# Tuning a nanobody against an ancillary SecYEG translocon subunit

Target, an ancillary SecYEG translocon subunit from Pseudomonadota: MAVLDLQEQEQVDAFKAWWKNNGKWLLIALVLAVGGFAAMQGWQFYKEKKMADASTLYAELEKQLASNDPKRINDAGQAVIDQYGSTAYAPRAALLAAQVNLQNKDVARAKSQLEWVIKHADETGLQNVARLKLASVLLDEKNYADALKLLDVKHAESFMGLYADLKGDVLHSQGKADEARAAYQLAFNKTDAQSKYRNLIQMKLDALGGAK

Starting nanobody: QVQLQESGGGLVQPGGSLRLSCAASAFALSYSLLSWVRQAPGEGREWVSYIYYSRSSTYYADSVKGRFTIARDNVKNTLYLLMDSLKSDDTAVYYCARLSDLLHDGPLHYEFDVWGQGTQVTVSS

Predicted structure:
């Protein structure tokens, strides 16, 4: 077919005219689409490299746990927080360092690290763990008001057993036995029947006496 | 390398007393939740007592309440179970255990991760 029929030639001519009038805009759209795709790929690569580097630094923290040296553990943990604070490793590093600091009676540093997790972690599960740990520290200090404030936040149903249990501990320490019993009963009801932790809640209920 | 090792078990007559010790190595007891667990022959495990972190909060099973006392010596890094008024029903292997760190996986992985070898307590006339 060396020659198009008259209708096919008109369609080709209309396309050529359209391209002449609109081809610049189509090329601009293509450049923007390619540029957008390249930017997305570059950002994806940056995120993956950042996570891999954070993983390496977190592995160094894990090696330092074996030393039982609080300074080495805090230095390694702070390096993860400072350099990779937006990654999932940073809140985990802070929680590990906080536990070591509590075990070595550096309560002030542990509280600071727990507060950092509450403020900066993206995972609500880690925020809840940090909040429960901080409330437990405040209870140990007999700061009942601040402990209760932490425990009155909205949280996932899966944490209700732990929140209610710790609230029971605070109420019991305040001498509010009836309120403590109600909190422990809620904790017992919300804790998996197969959990060994549930046995501890039952012992707390038994210690209060006054079975109904 | 985190380890718990029990000692102090033995044979005792009804009404007698024993002190069990649990030495911890490679971790500090001062901020750990700790428990004594016992298992009689052919029976399941019974959680006997708990002690919380740095505070004096202690908890006991009804079967031992008033007779057993859990204590912690942070200087010696040793957990104790003081058993008084022993009964034949107290015959069991006694274990000490540490509660796992909740900081890894949240509340559903709250389990005892470090166990001792156990020490036998036999109450017989």
């Amino acid at each position: 077919m060396a020659v198009l029929d008259l209708q096919e030639q008109e369609q080709v001519d209309a396309f050529k005219a359209w391209w002449k009038n609109n081809g610049k805009w189509l090329l601009i759209a293509l450049v923007l689409a390619v540029g957008g795709f390249a930017a997305m790929q570059g950002w994806q690569f940056y995120k993956e490299k950042k996570m891999a580097d954070a993983s390496t630094l977190y592995a160094e923290l894990e090696k330092q746990l074996a030393s039982n040296d609080p300074k080495r553990i805090n230095d390694a943990g702070q390096a993860v927080i400072d350099q990779y604070g937006s990654t999932a490793y940073a809140p985990r590093a802070a929680l590990l360092a906080a536990q070591v600091n509590l075990q070595n009676k550096d309560v002030a540093r542990a509280k600071s690290q727990l507060e950092w997790v509450i403020k900066h972690a993206d995972e609500t599960g880690l925020q809840n763990v940090a909040r429960l740990k901080l409330a437990s520290v405040l209870l140990d200090e007999k700061n009942y008001a601040d402990a209760l404030k932490l425990l009155d936040v909205k949280h996932a149903e899966s944490f209700m057993g732990l929140y209610a249990d710790l609230k029971g501990d605070v109420l019991h320490s305040q001498g509010k036995a009836d309120e403590a019993r109600a909190a422990y009963q809620l904790a017992f009801n919300k804790t998996d029947a197969q959990s060994k932790y549930r046995n501890l809640i039952q012992m707390k209920l038994d210690a209060l006496g006054g079975a109904k | 390398q985190v380890q718990l090792q029990e000692s102090g078990g033995g044979l005792v007559q009804p009404g007698g007393s024993l002190r069990l010790s649990c030495a911890a190595s490679a971790f500090a007891l001062s901020y750990s939740l700790l428990s004594w667990v016992r298992q009689a022959p052919g029976e399941g495990r019974e959680w006997v007592s708990y002690i919380y972190y740095s505070r004096s909060s202690t908890y006991y099973a009804d079967s031992v309440k008033g007779r057993f006392t859990i204590a912690r010596d942070n200087v010696k890094n040793t957990l104790y179970l003081l058993m008084d008024s022993l009964k034949s029903d107290d015959t069991a292997v006694y274990y000490c255990a540490r509660l796992s760190d909740l900081l890894h996986d949240g509340p559903l992985h709250y389990e005892f991760d470090v166990w001792g070898q156990g020490t036998q307590v036999t109450v017989s006339s």

The site was largely helical, mixing nonpolar target residues such as Leu102, Val129 and Leu200 with charged ones such as Lys196 and Lys204. All structures and outcomes here were computed from models of the interface, not measured. Numbering is sequential along each chain and follows no antibody scheme. Each variant was built on the current lead, initially the starting nanobody, and compared with it.

## Contacts across the three binding loops

When binder Tyr31 to Arg was introduced in CDR1, the predicted complex was far weaker. The tyrosine had rested against target Leu102 and Gln103, whereas the arginine variant could not be placed reliably. A flexible, charged side chain was probably a poor substitute for a ring beside leucine.

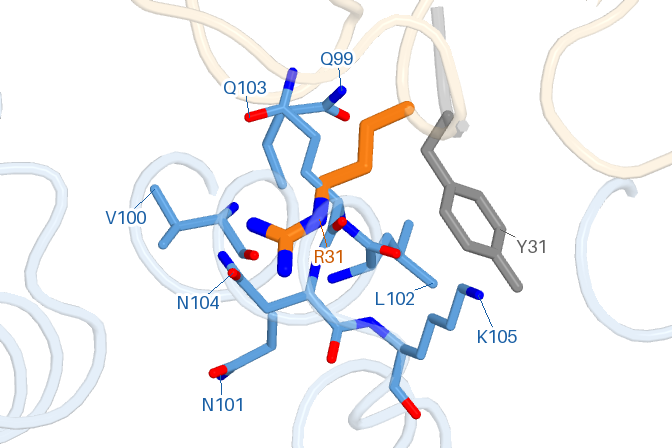
Binder Tyr31 (gray) to Arg (orange), overlaid on the earlier pose, with target residues including Leu102 and Gln103 in blue. Dashes in these pictures mark polar contacts in a single prediction; the text counts only contacts that most of the models share.

Swapping binder Tyr110 to Arg in CDR3 left predicted binding about the same. Arginine kept the tyrosine's contact with target Tyr197 and added Leu162, while binder Ala28 met target Gln103. Its long carbon stem may have stood in for the ring, but the edit was not kept.

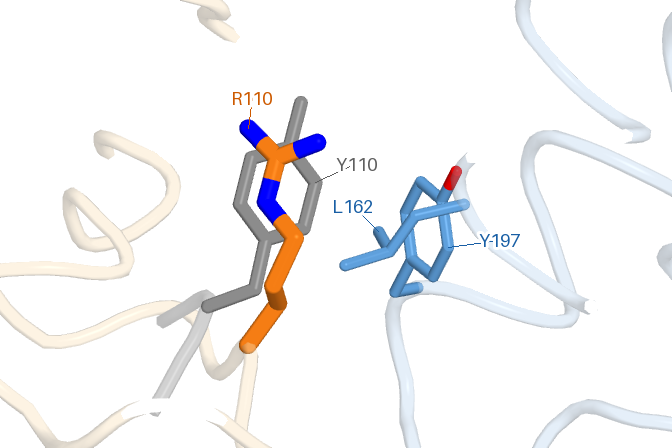
Binder Tyr110 to Arg, with target Leu162 and Tyr197.

Changing binder Leu103 to Trp, also in CDR3, left modelled affinity essentially as it was. The side chain traded target Val129 for Leu95, apparently one hydrophobic contact for another of similar worth. The starting nanobody remained the current lead.

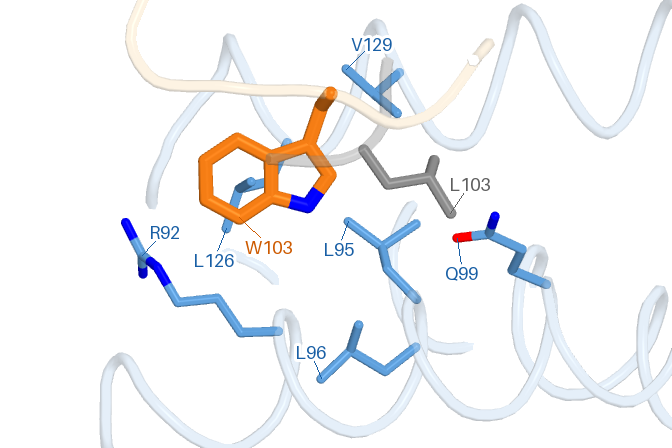
Binder Leu103 to Trp, with target Arg92, Leu95, Leu96 and Val129.

With binder Tyr52 to Asp in CDR2, the computed complex was weaker. The tyrosine had lain against target Leu200 and Lys204, hydrogen bonding to the lysine. Aspartate could in principle pair with that lysine, but the variant had no dependable pose, suggesting that charge could not replace the tyrosine's reach and packing.

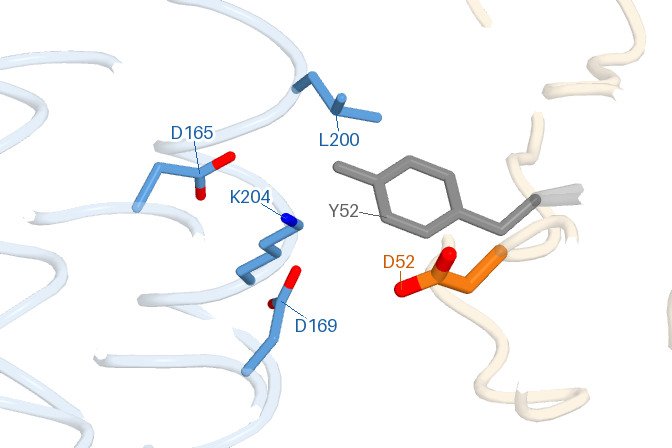
Binder Tyr52 to Asp, with target Asp165, Asp169, Leu200 and Lys204.

Swapping binder Asp101 to Trp in CDR3 gave a stronger predicted binder. Aspartate had only grazed target Gln99, while tryptophan lay against target Val129, Leu132 and Lys133. Elsewhere, binder Tyr31 gained contact with target Asp140, and binder Leu103 lost target Val129. The large ring probably covered nonpolar surface that aspartate could not use. This variant became the current lead.

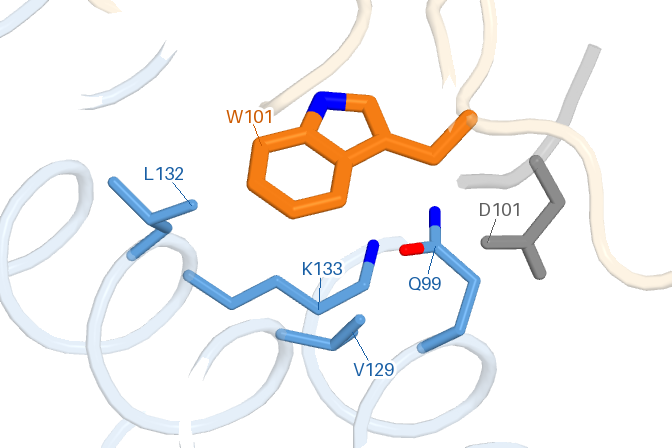
Binder Asp101 to Trp, with target Gln99, Val129, Leu132 and Lys133.

## The tyrosines of CDR1 and CDR2 and their surroundings

Binder Ala28 to Asn in CDR1, together with Tyr59 to Leu in CDR2, sharply reduced predicted affinity. Ala28 had only brushed target Gln103, but Tyr59 had covered target Met203, Lys204 and Ala207. No reliable pose emerged. Losing the broad ring seemed the likelier cause, although neither edit was tested alone.

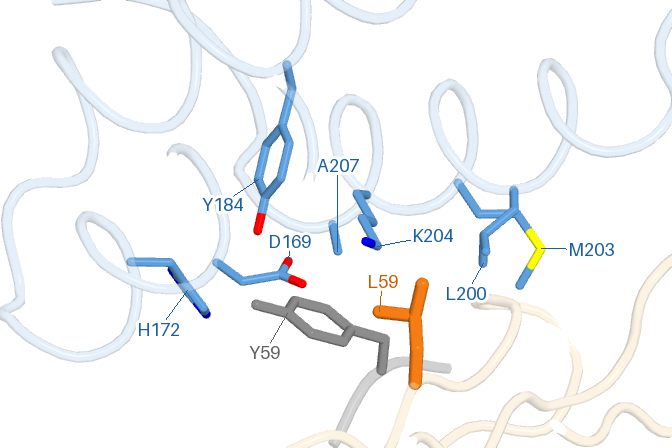
Binder Tyr59 to Leu, with target Leu200, Met203, Lys204 and Ala207.

When binder Tyr50 to Asp was introduced in CDR2, the modelled complex was far weaker. The ring had sat against target Leu200 and Met203, and without it the nanobody's placement was uncertain. Burying a carboxylate against those hydrophobic side chains would probably be costly.

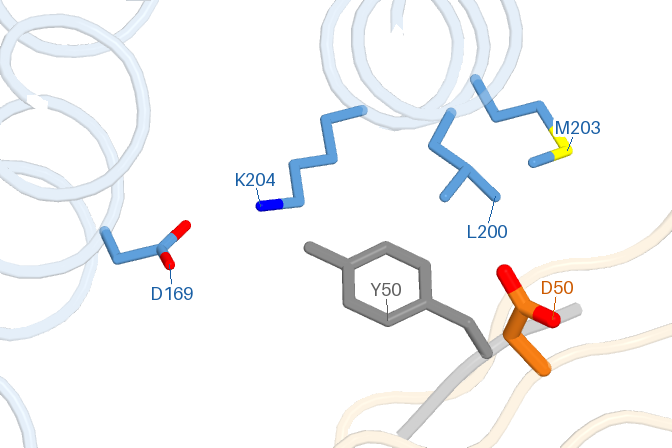
Binder Tyr50 to Asp, with target Leu200, Met203 and Lys204.

Swapping binder Tyr31 to Leu made a much weaker predicted binder. In the current lead, the tyrosine spanned target Leu102, Val107 and Asp140, while the variant had no convincing pose. Hydrophobicity alone was apparently insufficient on this partly polar patch.

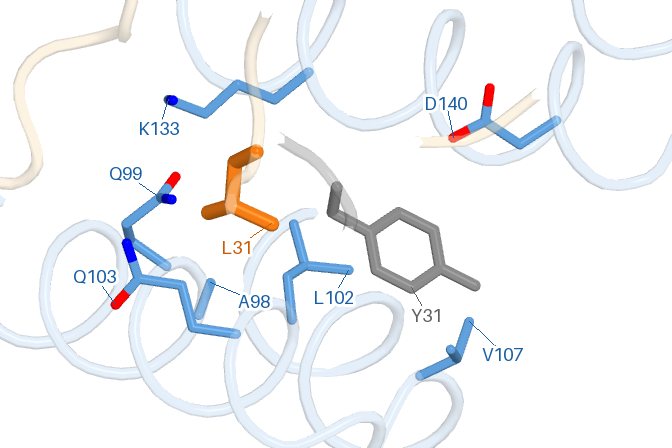
Binder Tyr31 to Leu, overlaid on the earlier pose, with target Leu102, Val107 and Asp140.

Changing binder Tyr52 to Phe greatly lowered computed affinity. The edit removed only a hydroxyl, yet left the pose unresolved. In the current lead, Tyr52 merely skimmed target Asp169, so its contacts did not explain so large a loss. Its earlier hydrogen bond to target Lys204 hinted at a role for the hydroxyl.

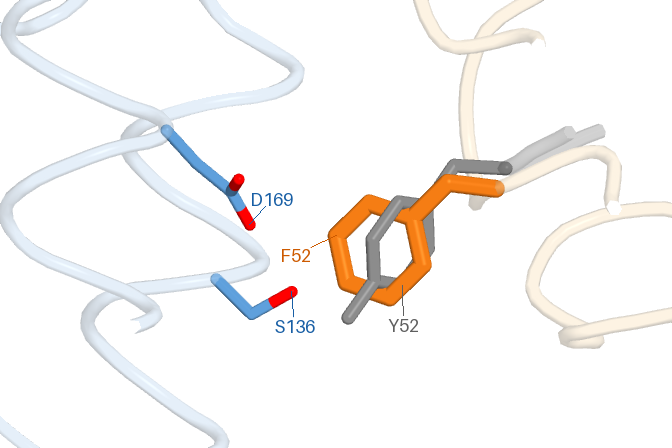
Binder Tyr52 to Phe, with target Ser136 and Asp169.

When binder Ala28 to His and Arg55 to Ile were introduced together, the predicted complex was far weaker. Ala28 had scarcely reached target Gln103, whereas Arg55 in CDR2 had leaned on target Leu139 and formed salt bridges with target Asp140 and Asp169. The variant could not be positioned with confidence. Isoleucine cannot pair with acids, which plausibly explained the loss, though histidine may have contributed.

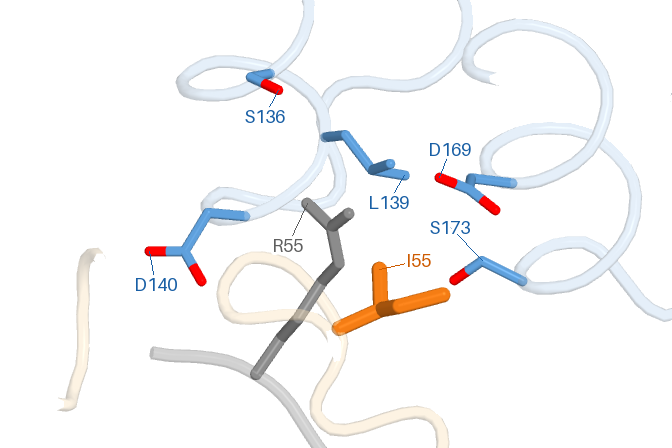
Binder Arg55 to Ile, with target Leu139, Asp140 and Asp169.

## CDR3 and its neighbouring loops

Binder Arg98 to Leu and Leu108 to Val, both in CDR3, cut modelled affinity steeply. Arg98 had made only glancing contact with target Gln103, as had Leu108 with target Val129, Phe159 and Leu162. The variant lacked a trustworthy pose, and these light contacts did not explain why. Either edit might have altered the loop's shape.

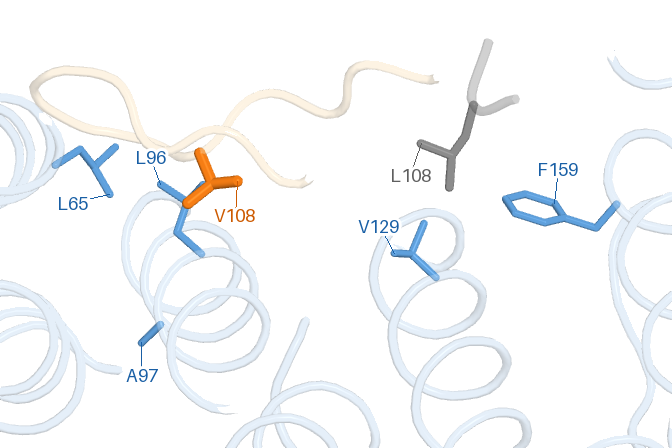
Binder Leu108 to Val, overlaid on the earlier pose, with target Leu96, Val129 and Phe159.

Swapping binder Tyr31 to Arg, this time with Trp101 present, again gave a far weaker predicted binder. Packing against target Leu102, Val107 and Asp140 gave way to an uncertain placement. Even a nearby acid apparently could not make arginine a substitute for the ring.

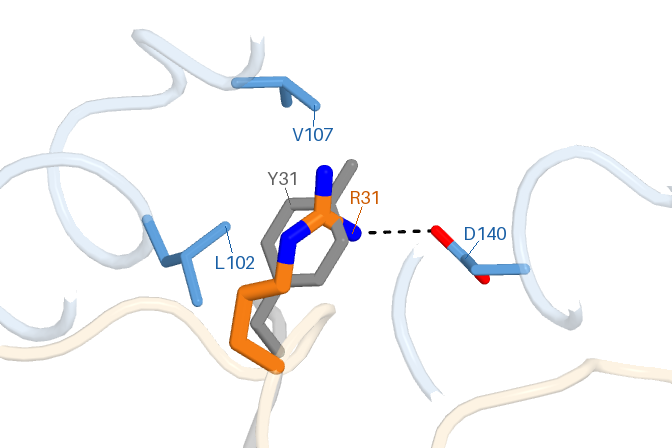
Binder Tyr31 to Arg, with target Leu102, Val107 and Asp140.

With binder Ser100 to Asp in CDR3, the computed complex was tighter. Serine had made no lasting target contact, while aspartate formed a salt bridge with target Lys133, the likely source of the gain. Placement seemed to matter, since aspartate at neighbouring position 101 had found no such partner. The current lead now carried Asp100 and Trp101.

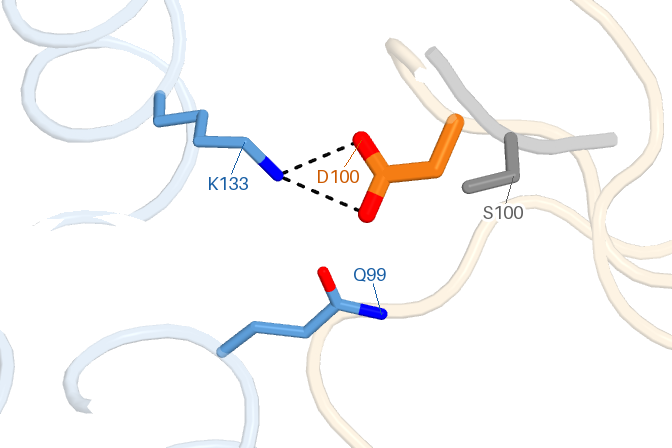
Binder Ser100 to Asp, with target Gln99 and Lys133.

Swapping binder Leu103 to Val produced a far stronger predicted binder. Leucine had touched target Leu95, whereas valine nestled against target Arg92, Leu95 and Leu96. The backbones of binder His104 and Gly106 also gained hydrogen bonds to target Arg92, and binder Asp105 met target Tyr89. The shorter, branched side chain may have let the loop settle closer, something bulky tryptophan would not have offered. Val103 joined the current lead.

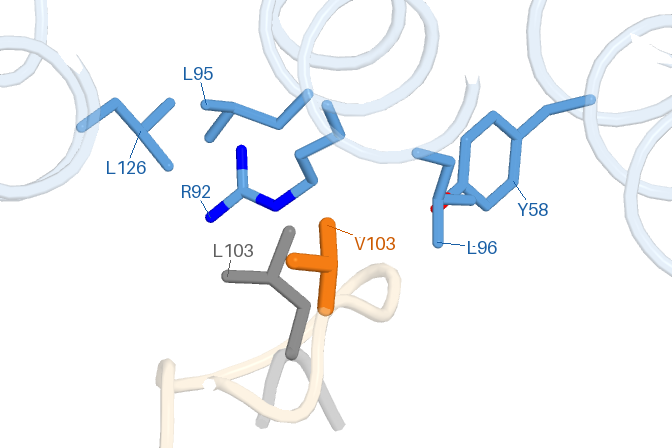
Binder Leu103 to Val, with target Arg92, Leu95 and Leu96.

Binder Ala28 to Thr in CDR1, paired with Ser56 to Asp in CDR2, improved predicted affinity. Threonine kept alanine's backbone hydrogen bond with target Gln103 and its contact with target Lys105, and added packing against that glutamine. Binder position 56 had no persistent target contact before or after. The added packing may have helped, but the edits were not separated. Both were kept.

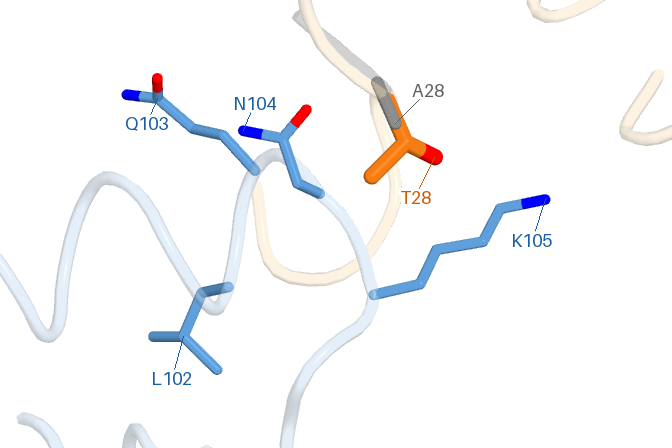
Binder Ala28 to Thr, with target Gln103 and Lys105.

When binder Tyr31 to Ser and Arg55 to Asn were introduced, the modelled complex was far weaker. Tyr31 had covered target Leu102, Val107, Val137 and Asp140, while Arg55 had touched target Leu139 and paired with target Asp140 and Asp169. No credible pose remained. The small, neutral replacements probably sacrificed both packing and charge pairing, in unknown proportions.

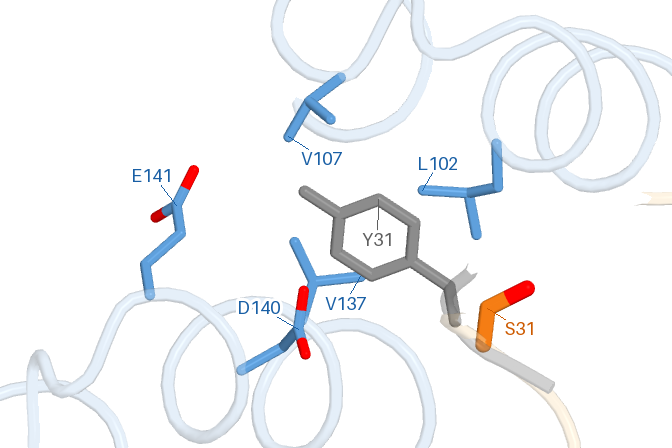
Binder Tyr31 to Ser, with target Leu102, Val107, Val137 and Asp140.

## The whole interface

The best design combined binder Ala28 to Thr, Ser56 to Asp, Ser100 to Asp, Asp101 to Trp and Leu103 to Val. It was predicted to bind far better than the start, with a confidently modelled interface.

Its sequence: QVQLQESGGGLVQPGGSLRLSCAASAFTLSYSLLSWVRQAPGEGREWVSYIYYSRDSTYYADSVKGRFTIARDNVKNTLYLLMDSLKSDDTAVYYCARLDWLVHDGPLHYEFDVWGQGTQVTVSS

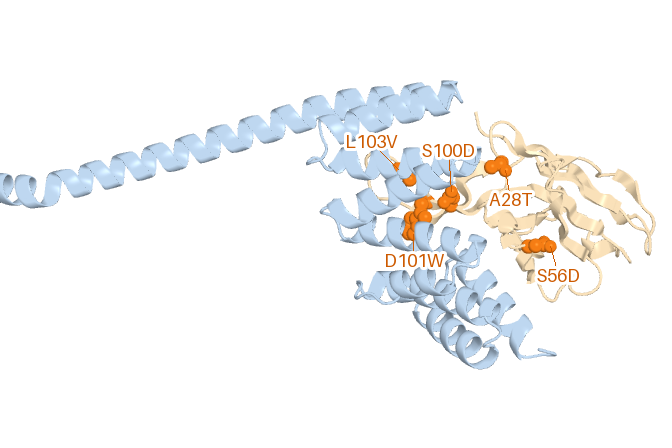
The final complex, with the target pale blue, the binder pale orange and side chains that differ from the start as orange spheres.

In CDR3, the predictions favored an acid at binder position 100 facing target Lys133, a large aromatic at 101 over target Val129 and Lys133, and a compact hydrophobic residue at 103, with the nearby backbone bonding to target Arg92. Binder position 110 accepted tyrosine or arginine. Outside that loop, binder Thr28 and Asp56 were favored as a pair.

The predictions also favored keeping binder Tyr31 on the patch around target Leu102, and binder Tyr50 and Tyr52 along the helix bearing target Leu200. Binder Tyr59 on that helix and Arg55 beside target Asp140 and Asp169 looked worth preserving too, though the evidence came from paired edits. The edits to avoid were acids at binder positions 50 and 52, loss of the Tyr52 hydroxyl, nonaromatic replacements for Tyr31, and the combination of Leu98 with Val108.